Substitutions in a helical minibinder directed at CutA

The starting design was a 79-residue minibinder that laid two helices against the divalent cation tolerance protein CutA from a Flavobacteriales bacterium. All structures and changes in binding described here were computed, not measured.

Target sequence: MIFIRVASKSEEKIEQIATTLLKEKLAIDVNIKRDLERAELINDRLVTSPIYLLTAKTRAVLFDTIDKLLNEMYPNNLPEVYALPIMQMDWKQAEKLTKDVQSVSRRVRLKQVIKRVSGKH

Starting design: SRFRRRAFALARRLHSRFARRVRRRLSPARAAVKIVRGKSALLAILDVVTAKDDDDKDVDKKIKRLRKKIIRKLRKIAQ

Structure prediction before any mutation:
Amino acid sequence: MIFIRVASKSEEKIEQIATTLLKEKLAIDVNIKRDLERAELINDRLVTSPIYLLTAKTRAVLFDTIDKLLNEMYPNNLPEVYALPIMQMDWKQAEKLTKDVQSVSRRVRLKQVIKRVSGKH
Amino acid sequence: SRFRRRAFALARRLHSRFARRVRRRLSPARAAVKIVRGKSALLAILDVVTAKDDDDKDVDKKIKRLRKKIIRKLRKIAQ
């Protein structure tokens, strides 16, 4: 079981990803943090800019599916995405995750999800 | 699914038995480490086995295989 993080300077991309993850049952407990800044050094000065962060819980075996989906949705300017292992979890919370997050037929579901996201009905 | 419910119930039961066994044999600190490692390993196994086809075919056979896998894993952690 993993905790995923997705970061982008585009709030619209983050909201679209949140909607897709929930509608497709690819993740649970989707959180969006909007009042966050990314810090950089530019000419030895601290420069900050807004960044949007999505966090969610999912199956470890779904990461590759989610990564492929995001690459197809955003072939240019892909949001940052990575996973953290959940080392410990309450037994009932873990069971709920495995109930609410679907098993994967990656080939079929990915094709259907891309159609829905692209606006084809 | 019946498999998911039974798989979690089995893993929780076998982990509880394992936890009692290691608490009797080891110091509190050593027992705690093995109990944490045991649960983490079983959650990882449950993540994988419940991600496959979500039909209720051969549930008894799947549970029998899962029991063997859990027992083997907990024995390795107990070493």

On the binder's first helix, Arg4 and Phe8 rested against target Glu95 and Thr98, with Arg4 also reaching target Lys99. Binder Ala11, Arg12 and His15 gathered around target Trp91, joined by Lys39, Leu42 and Leu43 from the second helix. Farther along, binder Asp47 hydrogen-bonded to the backbone of target Met1 and Ala60, and binder Thr50 to target Arg59. This design served as the first lead.

The substitutions R4N and K39H together weakened the modelled interaction. Binder Asn4 only grazed target Glu95 and Thr98 and no longer reached Lys99. Binder His39 kept the lysine's contacts and added a hydrogen bond to target Gln88, but binder Val36 and Ser40 lost theirs to that residue. Either the shorter reach or the rearranged bonds could have been responsible.

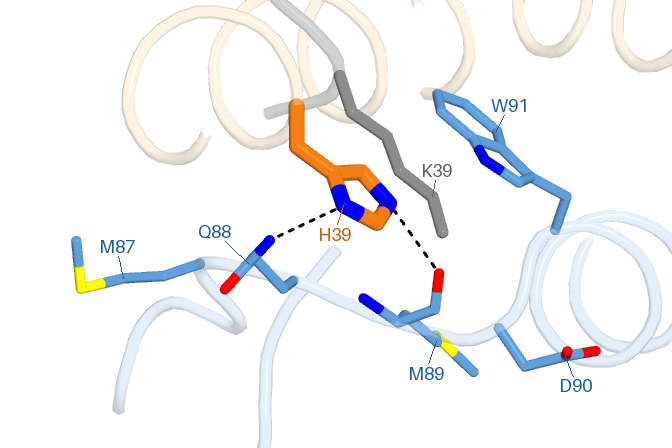
K39H beside target Gln88, Met89 and Trp91, with the old side chain in gray, the new one in orange and target residues in blue. The close-ups each come from a single predicted structure, whose polar contacts are dashed; the discussion ignores those that don't recur across predictions.

A variant combining R4E, K39Y and T50S was far inferior by the score. It could not be placed reliably on the target, so no contacts were available to explain the result.

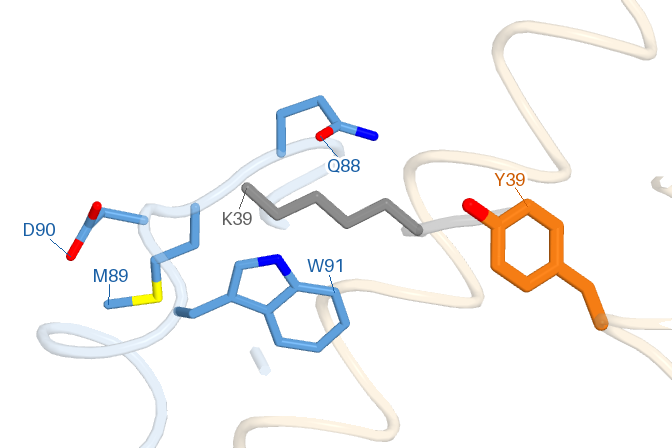
K39Y, laid onto the earlier design's pose, near target Gln88, Met89 and Trp91.

S40A with A51Y was predicted to improve binding, and this variant became the current lead. Binder Ala40 exchanged the serine's hydrogen bonds to target Met87 and Gln88 for simple contact with Met87. Whereas binder Ala51 had touched only target Arg59, Tyr51 also covered target Val61, Ser103 and Val104, and its backbone hydrogen-bonded to that of Val104. The broad ring probably engaged surface beyond a methyl group's reach, although the two substitutions were not tested separately.

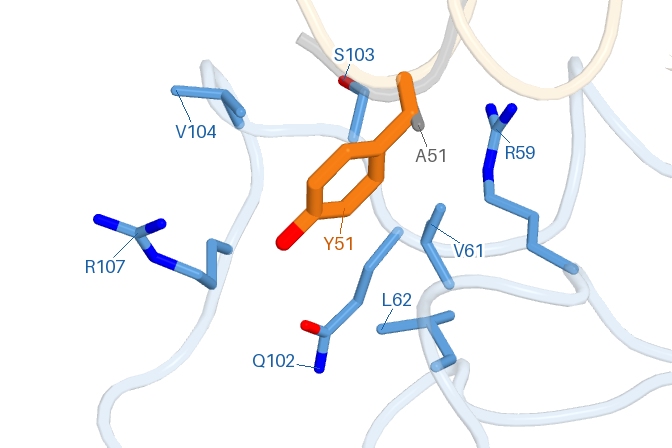
A51Y among target Arg59, Val61, Ser103 and Val104.

Adding A29R, A44N and V48E strengthened the modelled interaction, and all three joined S40A and A51Y in the current lead. The contacts did not explain the gain: binder position 29 had no stable target contact before or after, Asn44 only brushed target Met1, and binder Glu48 lost the valine's faint contact with target Val61. In this lead, binder Asp47 and Asp54 formed salt bridges with target Arg59 and Arg106, respectively.

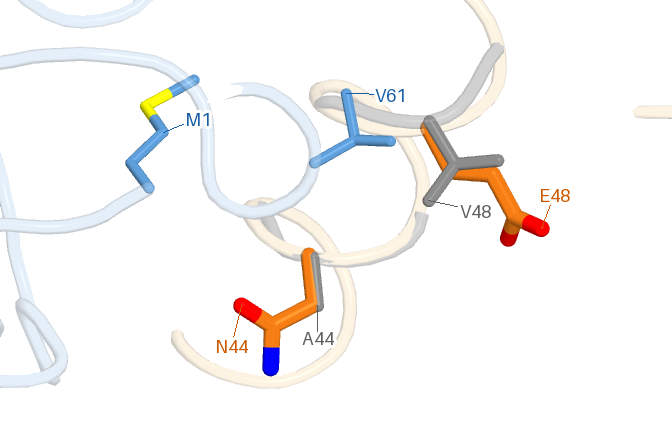
A44N and V48E with target Met1 and Val61.

The pair R4E and A11Y was expected to reduce affinity sharply, and gave no dependable bound arrangement. Glutamate may have been repelled by target Glu95, or tyrosine may have crowded target Trp91, but neither idea could be checked.

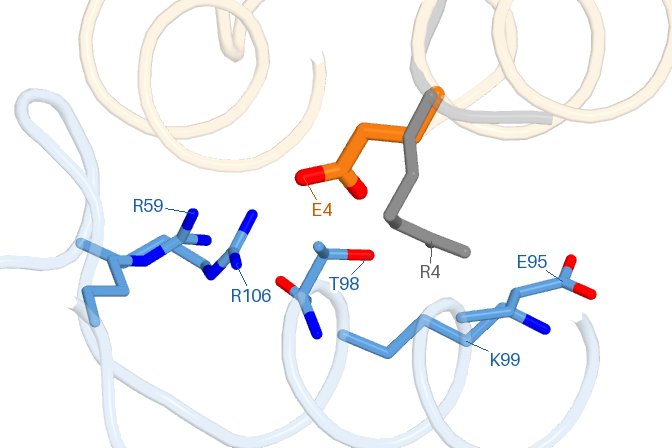
R4E near target Glu95, Thr98 and Lys99.

Introducing A40L, L43G and Y51I left the design far inferior to the current lead by the score. Its position on the target was uncertain. Plausibly, glycine destabilized the helix while removing a side chain that had met target Gln88, Met89 and Trp91, though the added bulk at binder position 40 and the missing tyrosine ring were also candidates.

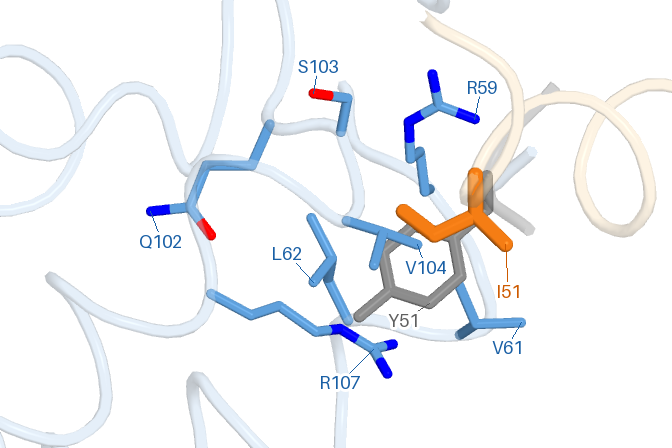
Y51I shown with target Arg59, Val61, Ser103 and Val104.

R5W and L43E were predicted to impair binding. Binder Trp5, like the arginine before it, scarcely met target Glu95. Binder Glu43 retained the leucine's neighbors and gained a hydrogen bond to the backbone of target Met89, while the backbones of binder Thr50 and Asp54 lost bonds to target Arg59 and Ser105. The cost of stripping water from a carboxylate beside methionine and tryptophan may have outweighed the new polar contacts.

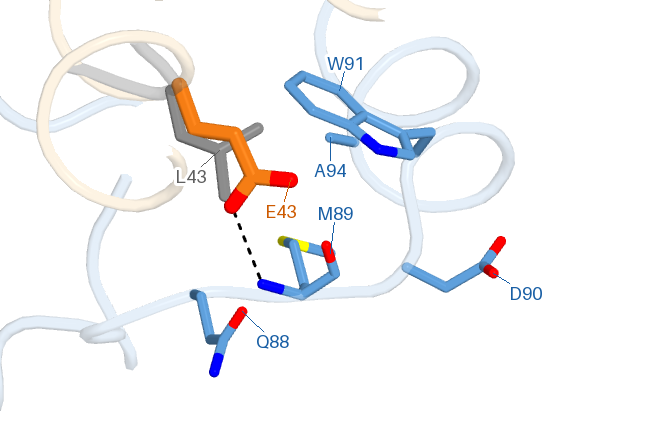
L43E next to target Gln88, Met89 and Trp91.

With R4Y, A40I and Y51H, the modelled interaction became much weaker. All three positions had touched the target in the current lead, but no trustworthy complex emerged to show which substitution mattered.

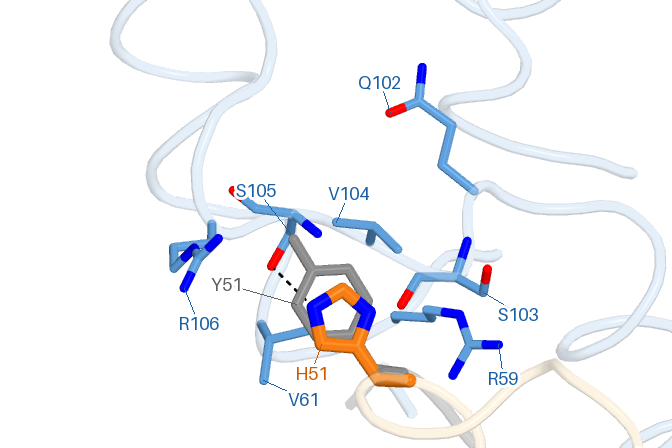
Y51H alongside target Arg59, Val61 and Gln102 through Arg106.

The variant carrying R4K and D47W was predicted to bind far less well. Binder Trp47 reached target Met89 and Ala94, but gave up the aspartate's salt bridge to target Arg59 and its hydrogen bonds to the Met1 and Ala60 backbone. Binder Lys4 bonded to the backbone of target Thr98, lost contact with Glu95 and Lys99, and sat near the positive charge of target Arg106. The new contacts apparently could not offset the broken polar network, the repulsion, or both.

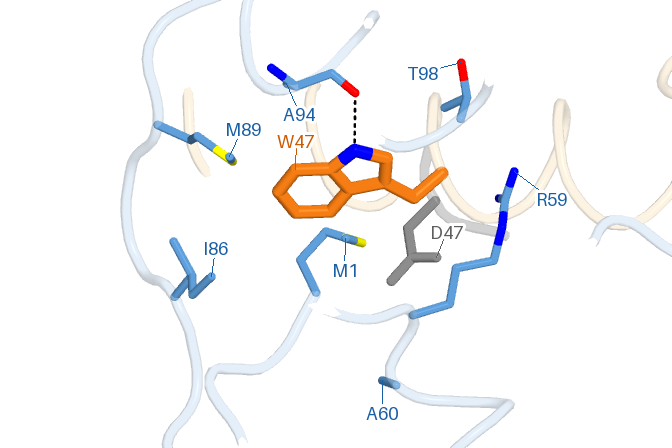
D47W amid target Met1, Arg59, Ala60, Met89 and Ala94.

A large loss of affinity was expected from A11M with Y51I. Binder Met11 still met target Trp91, but binder Leu42 no longer did. Binder Ile51 stayed against target Arg59, Val61 and Ser103 while losing Gln102 and Val104, including the backbone hydrogen bond. This suggested that a branched aliphatic group could not span the tyrosine's site, though disturbance around target Trp91 may have contributed.

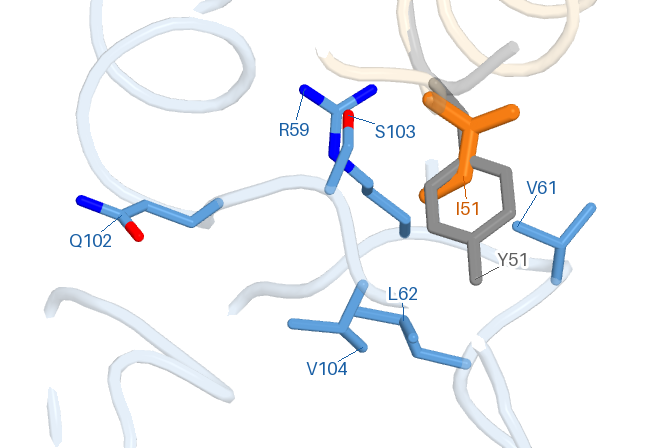
Y51I beside target Arg59, Val61 and Gln102 through Val104.

Together, R5Y, L43W and D54Y greatly weakened the modelled interaction. Binder Trp43 spread onto target Met1, Ile86, Met87 and Ala94, while binder Tyr5 remained peripheral. Binder Tyr54 leaned on target Ser105 but lacked the earlier hydrogen bond to it and the salt bridge to target Arg106. Wider contact was evidently not enough, perhaps because the indole was too bulky or the lost charge pair was important.

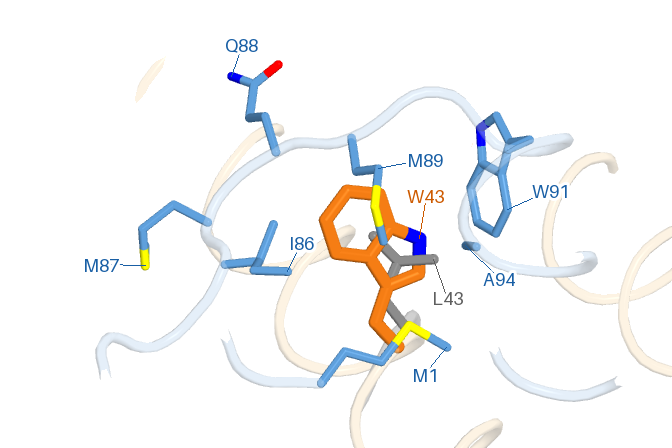
L43W with target Met1, Ile86 through Met89, Trp91 and Ala94.

The combination of R12K, L43F and T50I was far inferior by the score. Binder Lys12 stayed on target Trp91, and binder Phe43 added contacts with target Met1 and Ala94, but binder Leu42 lost its hold on the tryptophan. Binder Ile50 still touched target Thr98 but made neither of the threonine's hydrogen bonds to target Arg59. The missing hydroxyl and crowding by the ring were both plausible causes.

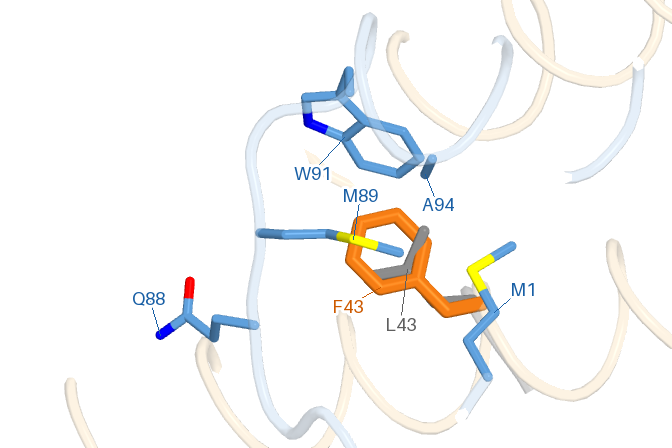
L43F near target Met1, Met89, Trp91 and Ala94.

S16R, D47L and T50I were predicted to impair binding severely. Binder position 16 remained out of steady contact. Binder Leu47 and Ile50 both lay against target Thr98, but the polar links from these positions to target Met1, Arg59 and Ala60 disappeared, and binder Tyr51 lost its backbone bond to target Val104. Nonpolar side chains probably could not hold this end of the helix in place.

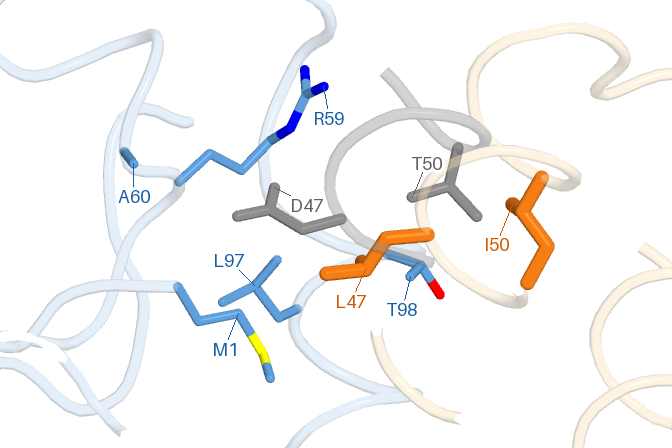
D47L and T50I with target Met1, Arg59, Ala60 and Thr98.

Affinity was expected to fall with F8W and Y51V. Binder Trp8 extended the phenylalanine's contacts to target Met1 and Trp91 and hydrogen-bonded to Thr98, although binder Ala11 lost contact with target Trp91. Binder Val51 retained only target Arg59 and Val61. Losing the target loop from Gln102 to Val104 may have cost more than the larger ring at binder position 8 supplied.

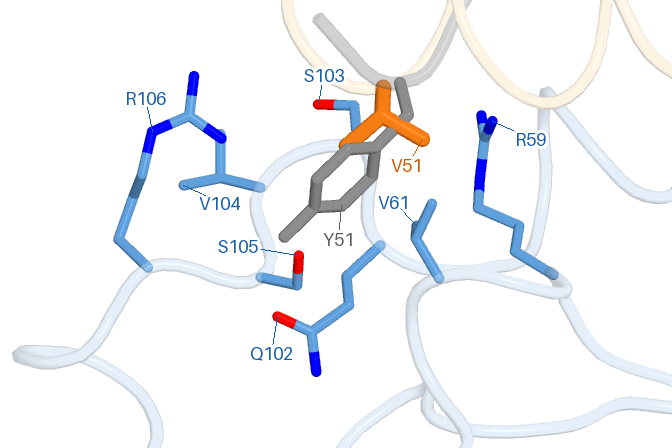
Y51V shown with target Arg59, Val61 and Gln102 through Arg106.

The modelled interaction grew much weaker with R4A, Y51G and K52L. Binder Ala4 kept only a marginal contact with target Thr98, and binder Leu52, like the lysine, merely skimmed the surface. Binder Gly51 preserved the backbone bond to target Val104 but none of the ring's packing, suggesting that this bond could not make up for the side chains removed at binder positions 4 and 51.

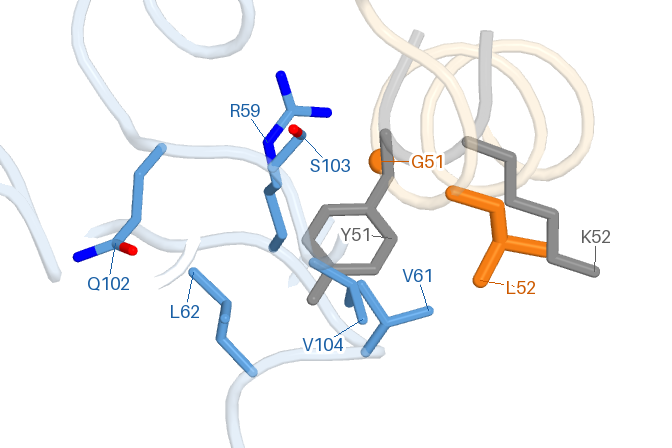
Y51G and K52L near target Arg59, Val61, Ser103 and Val104.

A11E with D47E was expected to reduce affinity greatly, and no reliable binding geometry was found. A charge beside target Trp91 may have been unfavorable, or the longer acid at binder position 47 may have overshot the aspartate's partners; both remained conjecture.

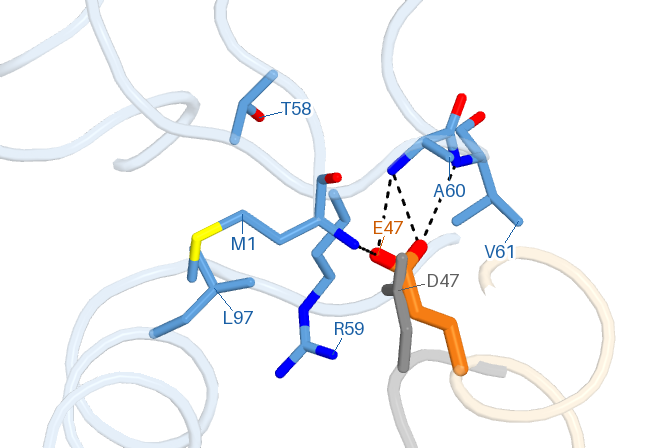
D47E beside target Met1, Arg59 and Ala60.

The best design overall carried A29R, S40A, A44N, V48E and A51Y. It was far superior to the starting design by the score, and its interface was predicted with confidence.

Final design: SRFRRRAFALARRLHSRFARRVRRRLSPRRAAVKIVRGKAALLNILDEVTYKDDDDKDVDKKIKRLRKKIIRKLRKIAQ

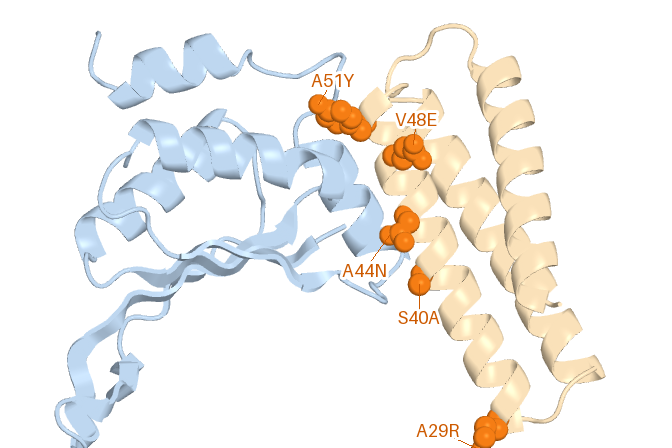
The whole final complex, with the target in pale blue, the binder in pale orange and side chains that differ from the start as orange spheres.

Because every variant carried several substitutions, the preferences at single positions were inferred. The predictions favored a binder that enclosed target Trp91 with Ala11, Arg12, His15, Lys39, Leu42, Leu43 and Leu46, keeping position 11 small and position 43 aliphatic and moderate in size. On either side, they favored a small binder Ala40 against target Met87, and the binder's long Arg4 and aromatic Phe8 across target Glu95 and Thr98. Around target Arg59, they favored short polar groups, namely the carboxylate of binder Asp47 and the hydroxyl of binder Thr50. The target loop from Gln102 to Arg106 was best served by the ring of binder Tyr51 and the negative charge of binder Asp54.

The predictions disfavored variants that replaced binder Arg4, Asp47, Thr50 or Tyr51, enlarged Ala11 or Ala40, or put glycine, an acid or an aromatic ring in place of Leu43. Extra contact from bulkier side chains did not improve predicted binding when established hydrogen bonds or salt bridges were lost along with it.